# Reshaping a nanobody against a relaxase domain

Our target was a relaxase/mobilization nuclease domain-containing protein from Eubacteriales.

Target sequence: MAVNKTINKRTNTHGAMRNCIEYVLRQDKTSELLTYVTGPYCHNEINYDLVYRTFLEEKKMWNKDTGRMYAHNIISWHKDEQITPEQAFEFGKEFAENWFSGFQTLVAVHKDKDHIHCHLVTNSVSYEDGRK

Starting nanobody, numbered sequentially along its chain: QVQLQESGGGLVQPGGSLRLSCAASGSDGSILFAGWYRQAPGKQREPVAISISESNILYAEPVKGRFTISRDNAQNKVYLQMNSLKPEDTAVYYCWLLLRSSTPSSWGQGTQVTVSS

Co-folded model of the target and the binder:
Amino acid sequence: MAVNKTINKRTNTHGAMRNCIEYVLRQDKTSELLTYVTGPYCHNEINYDLVYRTFLEEKKMWNKDTGRMYAHNIISWHKDEQITPEQAFEFGKEFAENWFSGFQTLVAVHKDKDHIHCHLVTNSVSYEDGRK
Amino acid sequence: QVQLQESGGGLVQPGGSLRLSCAASGSDGSILFAGWYRQAPGKQREPVAISISESNILYAEPVKGRFTISRDNAQNKVYLQMNSLKPEDTAVYYCWLLLRSSTPSSWGQGTQVTVSS
Repeated sequence: MAVNKTINKRTNTHGAMRNCIEYVLRQDKTSELLTYVTGPYCHNEINYDLVYRTFLEEKKMWNKDTGRMYAHNIISWHKDEQITPEQAFEFGKEFAENWFSGFQTLVAVHKDKDHIHCHLVTNSVSYEDGRK
Repeated sequence: QVQLQESGGGLVQPGGSLRLSCAASGSDGSILFAGWYRQAPGKQREPVAISISESNILYAEPVKGRFTISRDNAQNKVYLQMNSLKPEDTAVYYCWLLLRSSTPSSWGQGTQVTVSS
């Protein structure tokens, strides 16, 4: 059964943002390197420090480094959906490009015993025009 | 290469209904993911309804309770039933599909929906 949820706590600090990005990019959860970042940064390399720094630089550039720092959405498929990690990843990339257009979004696919999870971590400040 | 064609758009009064249809051709694969997006003049394209599976559907908040996405897997068609239409629903509506046999996904050319008295 496919389920989506938004994680809505403690999104107002840099430390929380860093921890979320680091968690989503943990190698022991990502059995394949199925990671993607929307927007103009991190095209050659995706690691949590680089993603975190580009999220911060966007906030600094627009002078909007207060309030909510990021959003974390998870889309999950139960194993009975017969979805591969690669198919979930194609969905996650398209979803991030269109649902969060103009905001840098980290996409990562995790697989556990019973589920495939597509994590979406989205910056709170747009790289296009600095909107929140 | 999959080709998508939307139909069913048009001019309708506020409170009215339209049913959009999207037909896929050029592949025999069944629909894995399907969606409807829209773009109003001067705005970025935004999601309207996304079918993650046959039983799991996401709707954008402005359309919840008014719009219904559905599939016909035998005909490789996707529908958007739009009820209680409002002027702010005016946009070009685009179909998006990912077939089980195909990567990448495909987009339609769009169909205009205009809601005005």

Every structure and binding outcome here came from a computer prediction, with nothing measured at the bench.

## Around CDR1, CDR2 and CDR3

We begin with S55D, in the binder's CDR2, where the serine had no steady contact with the target. Of the two, the starting design and the variant, the better predicted binder was the variant. The aspartate found no steady partner either, although binder I52 now packed against target A2. The contacts offered no clear explanation for the gain. S55D was kept, and this design became the parent, the one to beat.

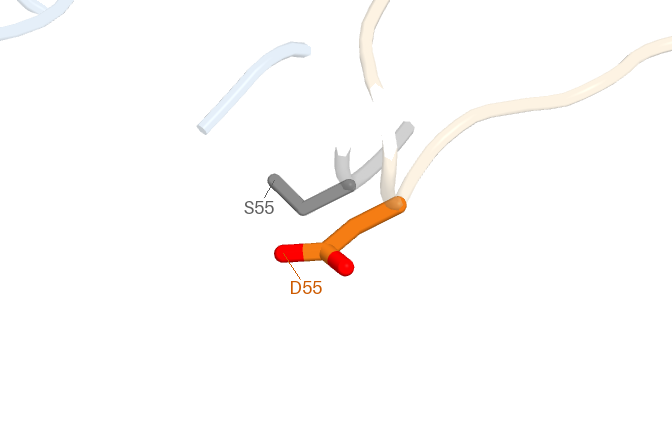
S55D, with the old side chain in gray and the new one in orange; target residues are blue in these close-ups, but none was near enough to draw here. Each close-up shows one of several predicted models, with close polar atoms joined by dashes; the text goes by what most predictions agree on, which may be fewer bonds.

Next came R100E in CDR3. The arginine had hydrogen-bonded to the backbone of target E81 and Q82, while its own backbone bonded to target Q87. According to the prediction, R100E made the binder far worse at holding the target, and no reliable bound arrangement emerged. Glutamate cannot donate those side-chain hydrogen bonds, and it probably put a negative charge near E81. The parent stayed.

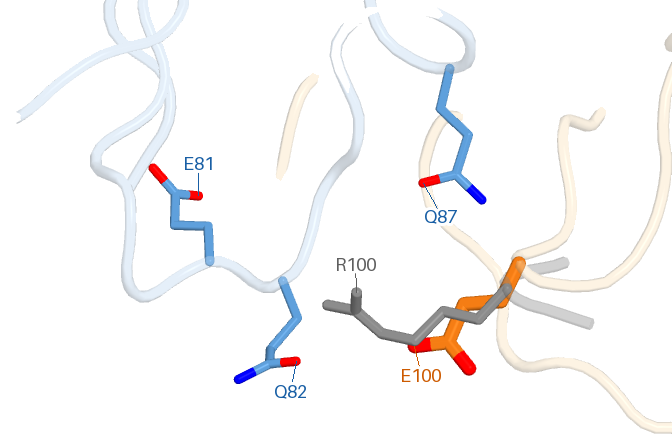
R100E, with target E81, Q82 and Q87.

In CDR1, F33I replaced a phenylalanine that lay against target W77, I83 and F91. With this substitution in place, the parent was outperformed as a predicted binder. The isoleucine kept W77 and F91 but gave up I83. Elsewhere, binder R45 gained a salt bridge to target E94, and the backbones of binder L99 and S105 bonded to target Q87 and E90, while R100 lost its bond to Q82. Perhaps the smaller side chain let the nanobody settle differently against the helix. F33I was carried forward.

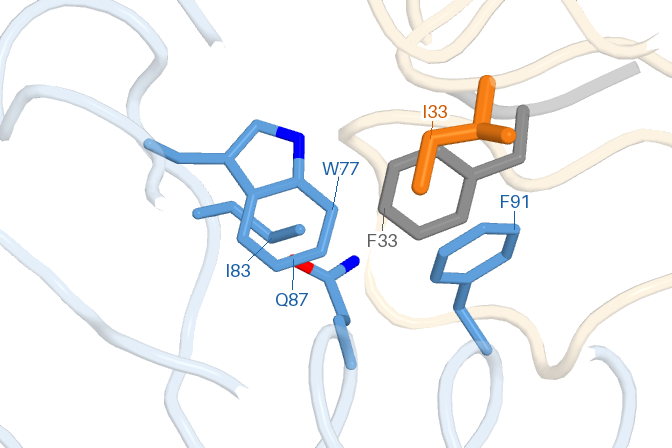
F33I, with target W77, I83, Q87 and F91.

Back in CDR3, S101D changed a serine with no consistent target contact. For S101D, predicted binding was lower. The aspartate only grazed target Q87. Binder R100 now leaned on target Q82 but lost its hydrogen bond to E81, and both the R45 salt bridge and the S105 backbone bond disappeared. An added negative charge may have unsettled a loop facing acidic residues, and it was not kept.

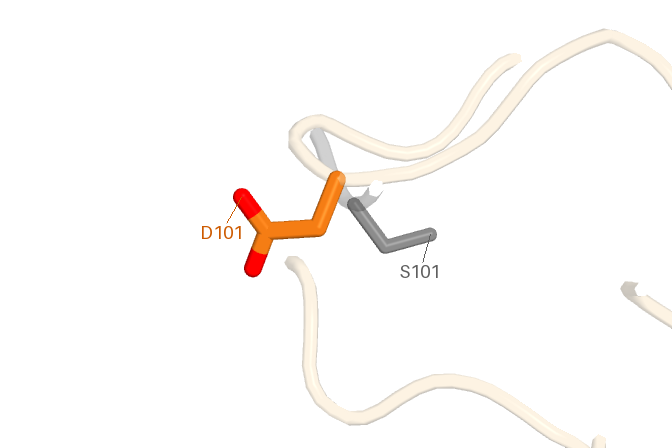
S101D, with no target residue near enough to draw.

## The patch at target F95 and W99

L58W changed a CDR2 leucine that rested on target N4, F95 and W99. With L58W, the modelled complex seemed far more loosely bound. There was no trustworthy docked structure to inspect, but tryptophan may simply have been too bulky for the space. The leucine remained.

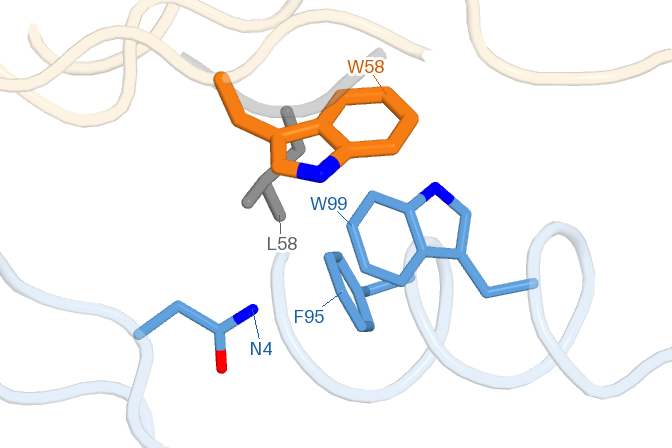
L58W, with target N4, F95 and W99.

L58F put a smaller aromatic ring in place of the same leucine. The predicted affinity conferred by L58F trailed that of the parent by a wide margin. Notice that the phenylalanine still touched all three target residues. Farther away, however, binder R45 lost its salt bridge and S105 no longer packed against target E90. Taken with the tryptophan, this suggested that a ring here shifted the nanobody out of its preferred fit. It too was dropped.

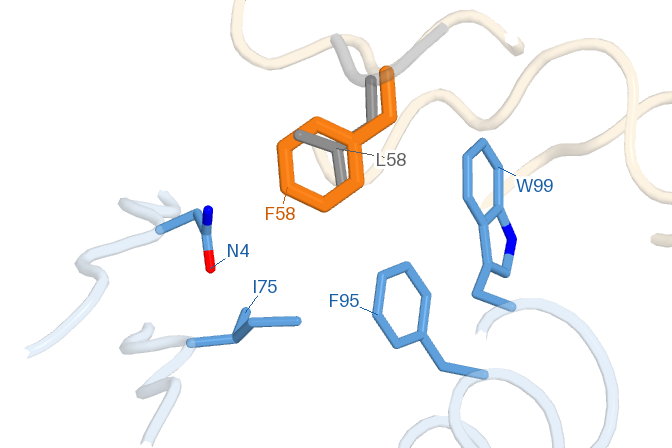
L58F, with target N4, I75, F95 and W99.

The next variant paired L58F with L99R, at a CDR3 leucine whose backbone bonded to target Q87. Between parent and variant, the better predicted binder was the parent, by far. R99 kept the backbone bond, but F58 touched only target N4 and W99, and the R45 salt bridge was again missing. Since L58F alone had done similar damage, it was the likely cause. Neither substitution was kept.

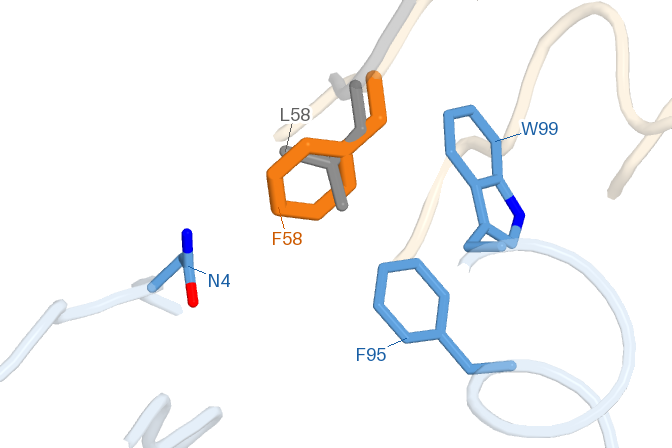
L58F in the double variant, with target N4, F95 and W99.

## The loop at target E81

R100G removed the side chain of the binder arginine, which in this parent made both a salt bridge to target E81 and a hydrogen bond to its backbone. The prediction had R100G making the binder much worse at holding the target. Glycine merely brushed target Q87, and the polar links from binder R45 to E94 and from S105 to E90 were lost. So even without an opposing charge, losing the arginine was costly, which suggested that it anchored CDR3. It stayed in place.

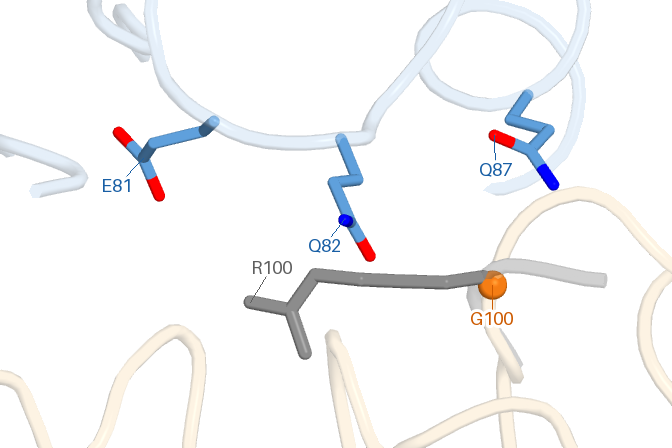
R100G, with target E81, Q82 and Q87.

## The N-terminal strand and the helical face

N56L, in CDR2, replaced an asparagine that touched target A2 and hydrogen-bonded to its backbone. Once N56L went in, the parent was far outperformed in predicted binding. The leucine gave up the hydrogen bond but lay along target A2, V3 and N4, while binder I33 lost contact with target W77. Broader nonpolar coverage of this strand was apparently worth more than one hydrogen bond. This variant became the parent.

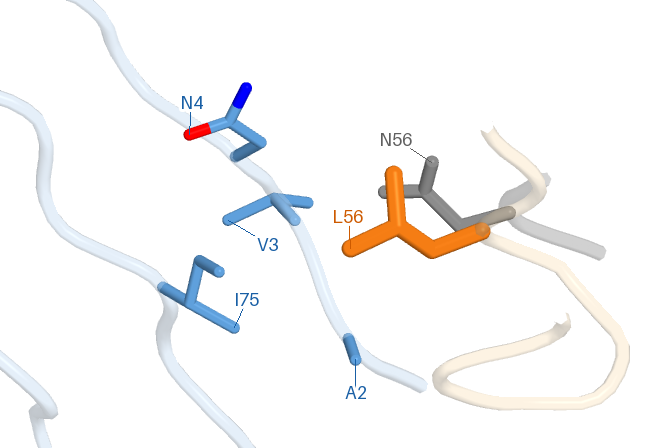
N56L, with target A2, V3, N4 and I75.

W96R changed a CDR3 tryptophan that sat against target F91 and E94. For this substitution, computed binding was lower. The arginine did form a salt bridge with E94, but it left F91. Binder S53 and S102 gained hydrogen bonds to target A2 and Q87, respectively, while L32 lost Q87 and S105 lost its bonds to E90. The new charge pair probably could not repay the loss of aromatic packing, so we stayed with tryptophan.

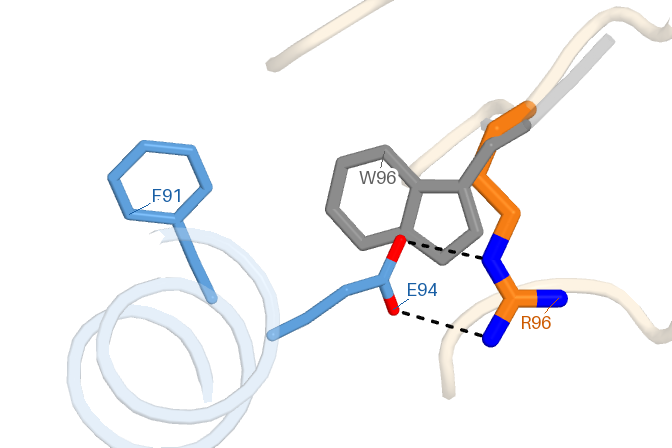
W96R, with target F91 and E94.

D55W returned to the CDR2 aspartate, which by now lightly touched target M1. With D55W, the predicted complex seemed more loosely bound. The tryptophan packed against M1, but binder I52 lost a backbone hydrogen bond to target W77. Reaching a probably mobile chain end may have disturbed the loop for little return. D55 was retained.

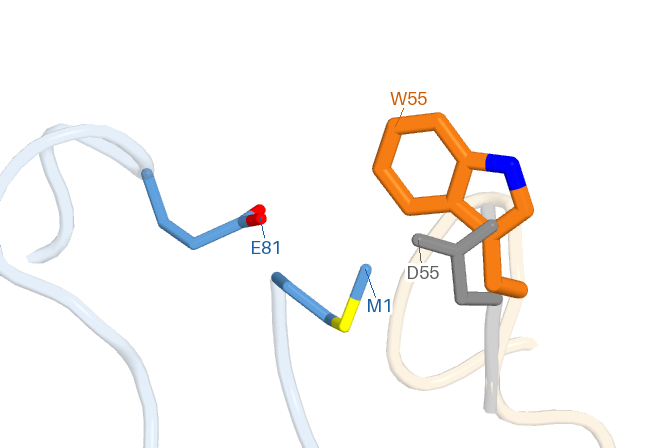
D55W, with target M1 and E81.

Then two substitutions came together, I50F in CDR2 and P104K in CDR3. The isoleucine had contacted target F91, F95 and W99, and the proline had just skimmed target E90. The predicted affinity conferred by the pair exceeded that of the parent. F50 met the same three aromatics, and K104 still hardly touched E90. Binder Y37 gained packing and a hydrogen bond with target E94, and L98 packed against E90, while L99 lost its backbone bond to Q87. The ring may have filled the aromatic patch better, or the lysine may have suited the acidic surroundings, but we cannot separate their effects. Both were carried forward.

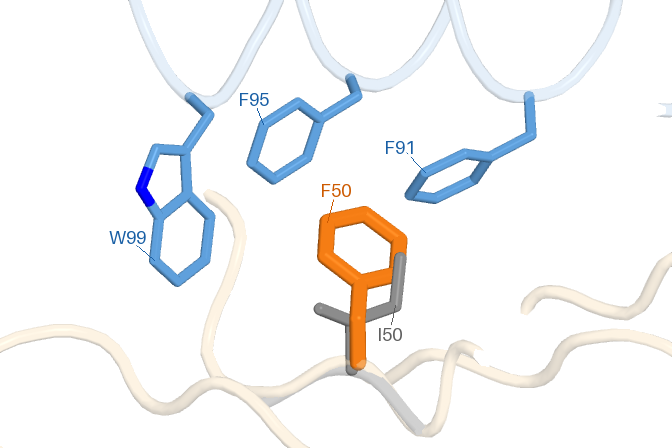
I50F in the double variant, with target F91, F95 and W99.

S105R replaced a CDR3 serine that hydrogen-bonded to target E90 through both its side chain and its backbone. Of the two designs, the better predicted binder was the parent. The arginine formed salt bridges with target E90 and E94, but the serine's hydrogen bonds were gone, as was the packing of binder L98 on E90. A small residue bonding at close range seemed to fit better than a long charged one, and the serine stayed.

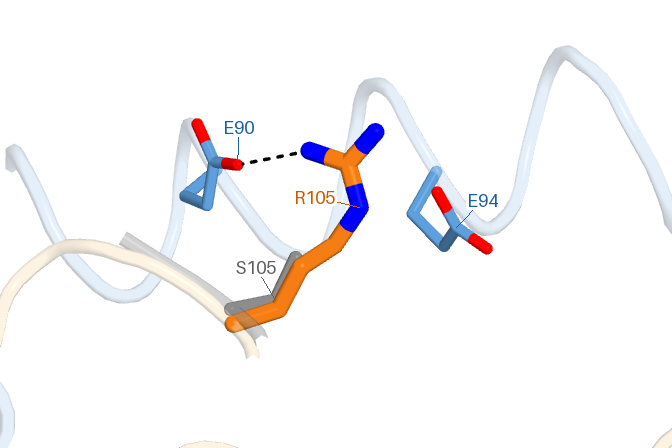
S105R, with target E90 and E94.

L99R now appeared alone, at a leucine that had only a glancing contact with target Q87. According to the prediction, it left the binder about as good at holding the target as before. The arginine was just as peripheral, which fitted the view that L58F had caused the earlier pair's loss. The parent was unchanged.

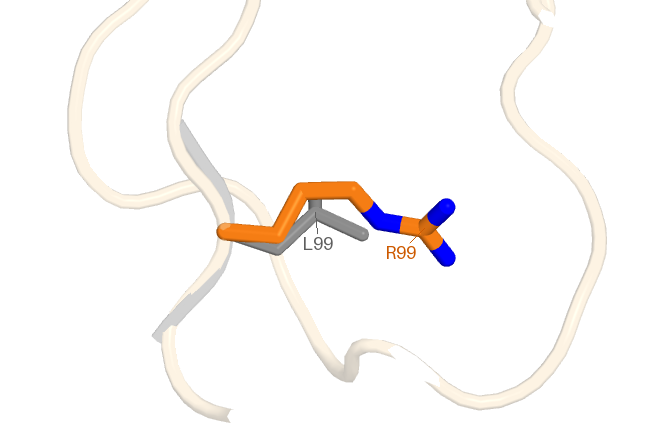
L99R, with no target residue near enough to draw.

In CDR2, L56N was combined with I57L. L56 had covered target A2, V3 and N4, whereas I57 had no steady partner. Set against this variant, the parent remained the better predicted binder. N56 went back to touching only A2 and bonding to its backbone, and L57 made no lasting contact. Binder I52 gained target A2 but lost its packing on I75 and W77, while I33 regained W77. The result agreed with the earlier preference for leucine at 56, though I57L may have contributed. Neither was adopted.

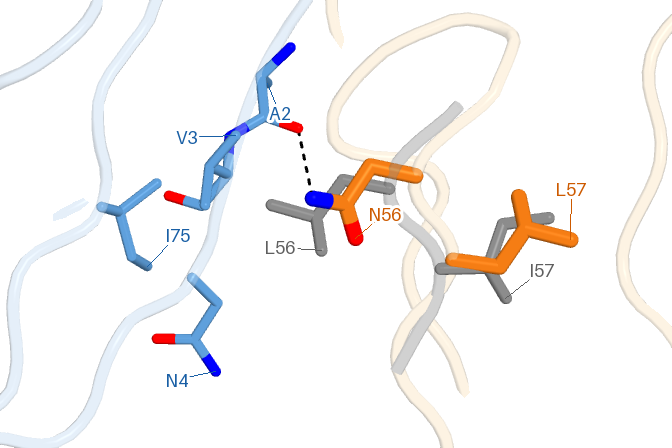
L56N and I57L, with target A2, V3, N4 and I75.

## What this target wants from a binder

The best design carried F33I, I50F, S55D, N56L and P104K. It was predicted to bind far better than the start, with a confidently modelled interface.

Final sequence: QVQLQESGGGLVQPGGSLRLSCAASGSDGSILIAGWYRQAPGKQREPVAFSISEDLILYAEPVKGRFTISRDNAQNKVYLQMNSLKPEDTAVYYCWLLLRSSTKSSWGQGTQVTVSS

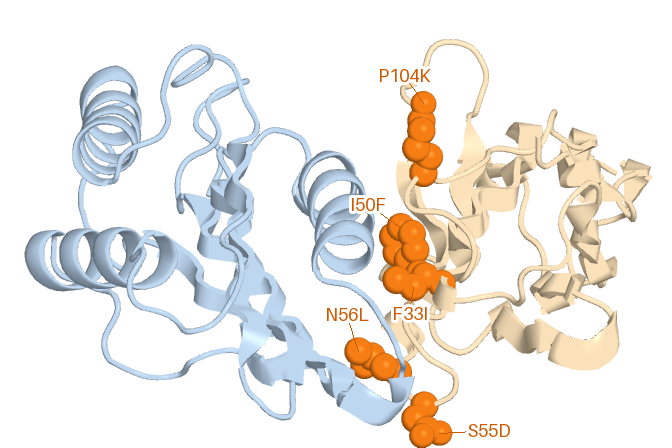
The whole final complex, with the target in pale blue, the binder in pale orange and the side chains that differ from the start as orange spheres.

The predictions favored a well-fitted hydrophobic center over target I75, W77, F91, F95 and W99, supplied by binder I33, F50, I52, L58 and W96. Size mattered: isoleucine beat phenylalanine at 33, and leucine beat both aromatics tried at 58. Phenylalanine at 50 was supported only together with K104. Along the target's N-terminal strand, they favored leucine at binder position 56.

Around that center, they favored specific polar contacts: binder R100 reaching target E81, the small S105 bonding to E90, and framework Y37 bonding to E94. Position 99 tolerated either leucine or arginine.

They argued against removing R100, adding an acid at 101, or placing tryptophan at 55. Nor was an acidic helix an open invitation to arginine: at binder positions 96 and 105, it made new salt bridges and still weakened predicted binding.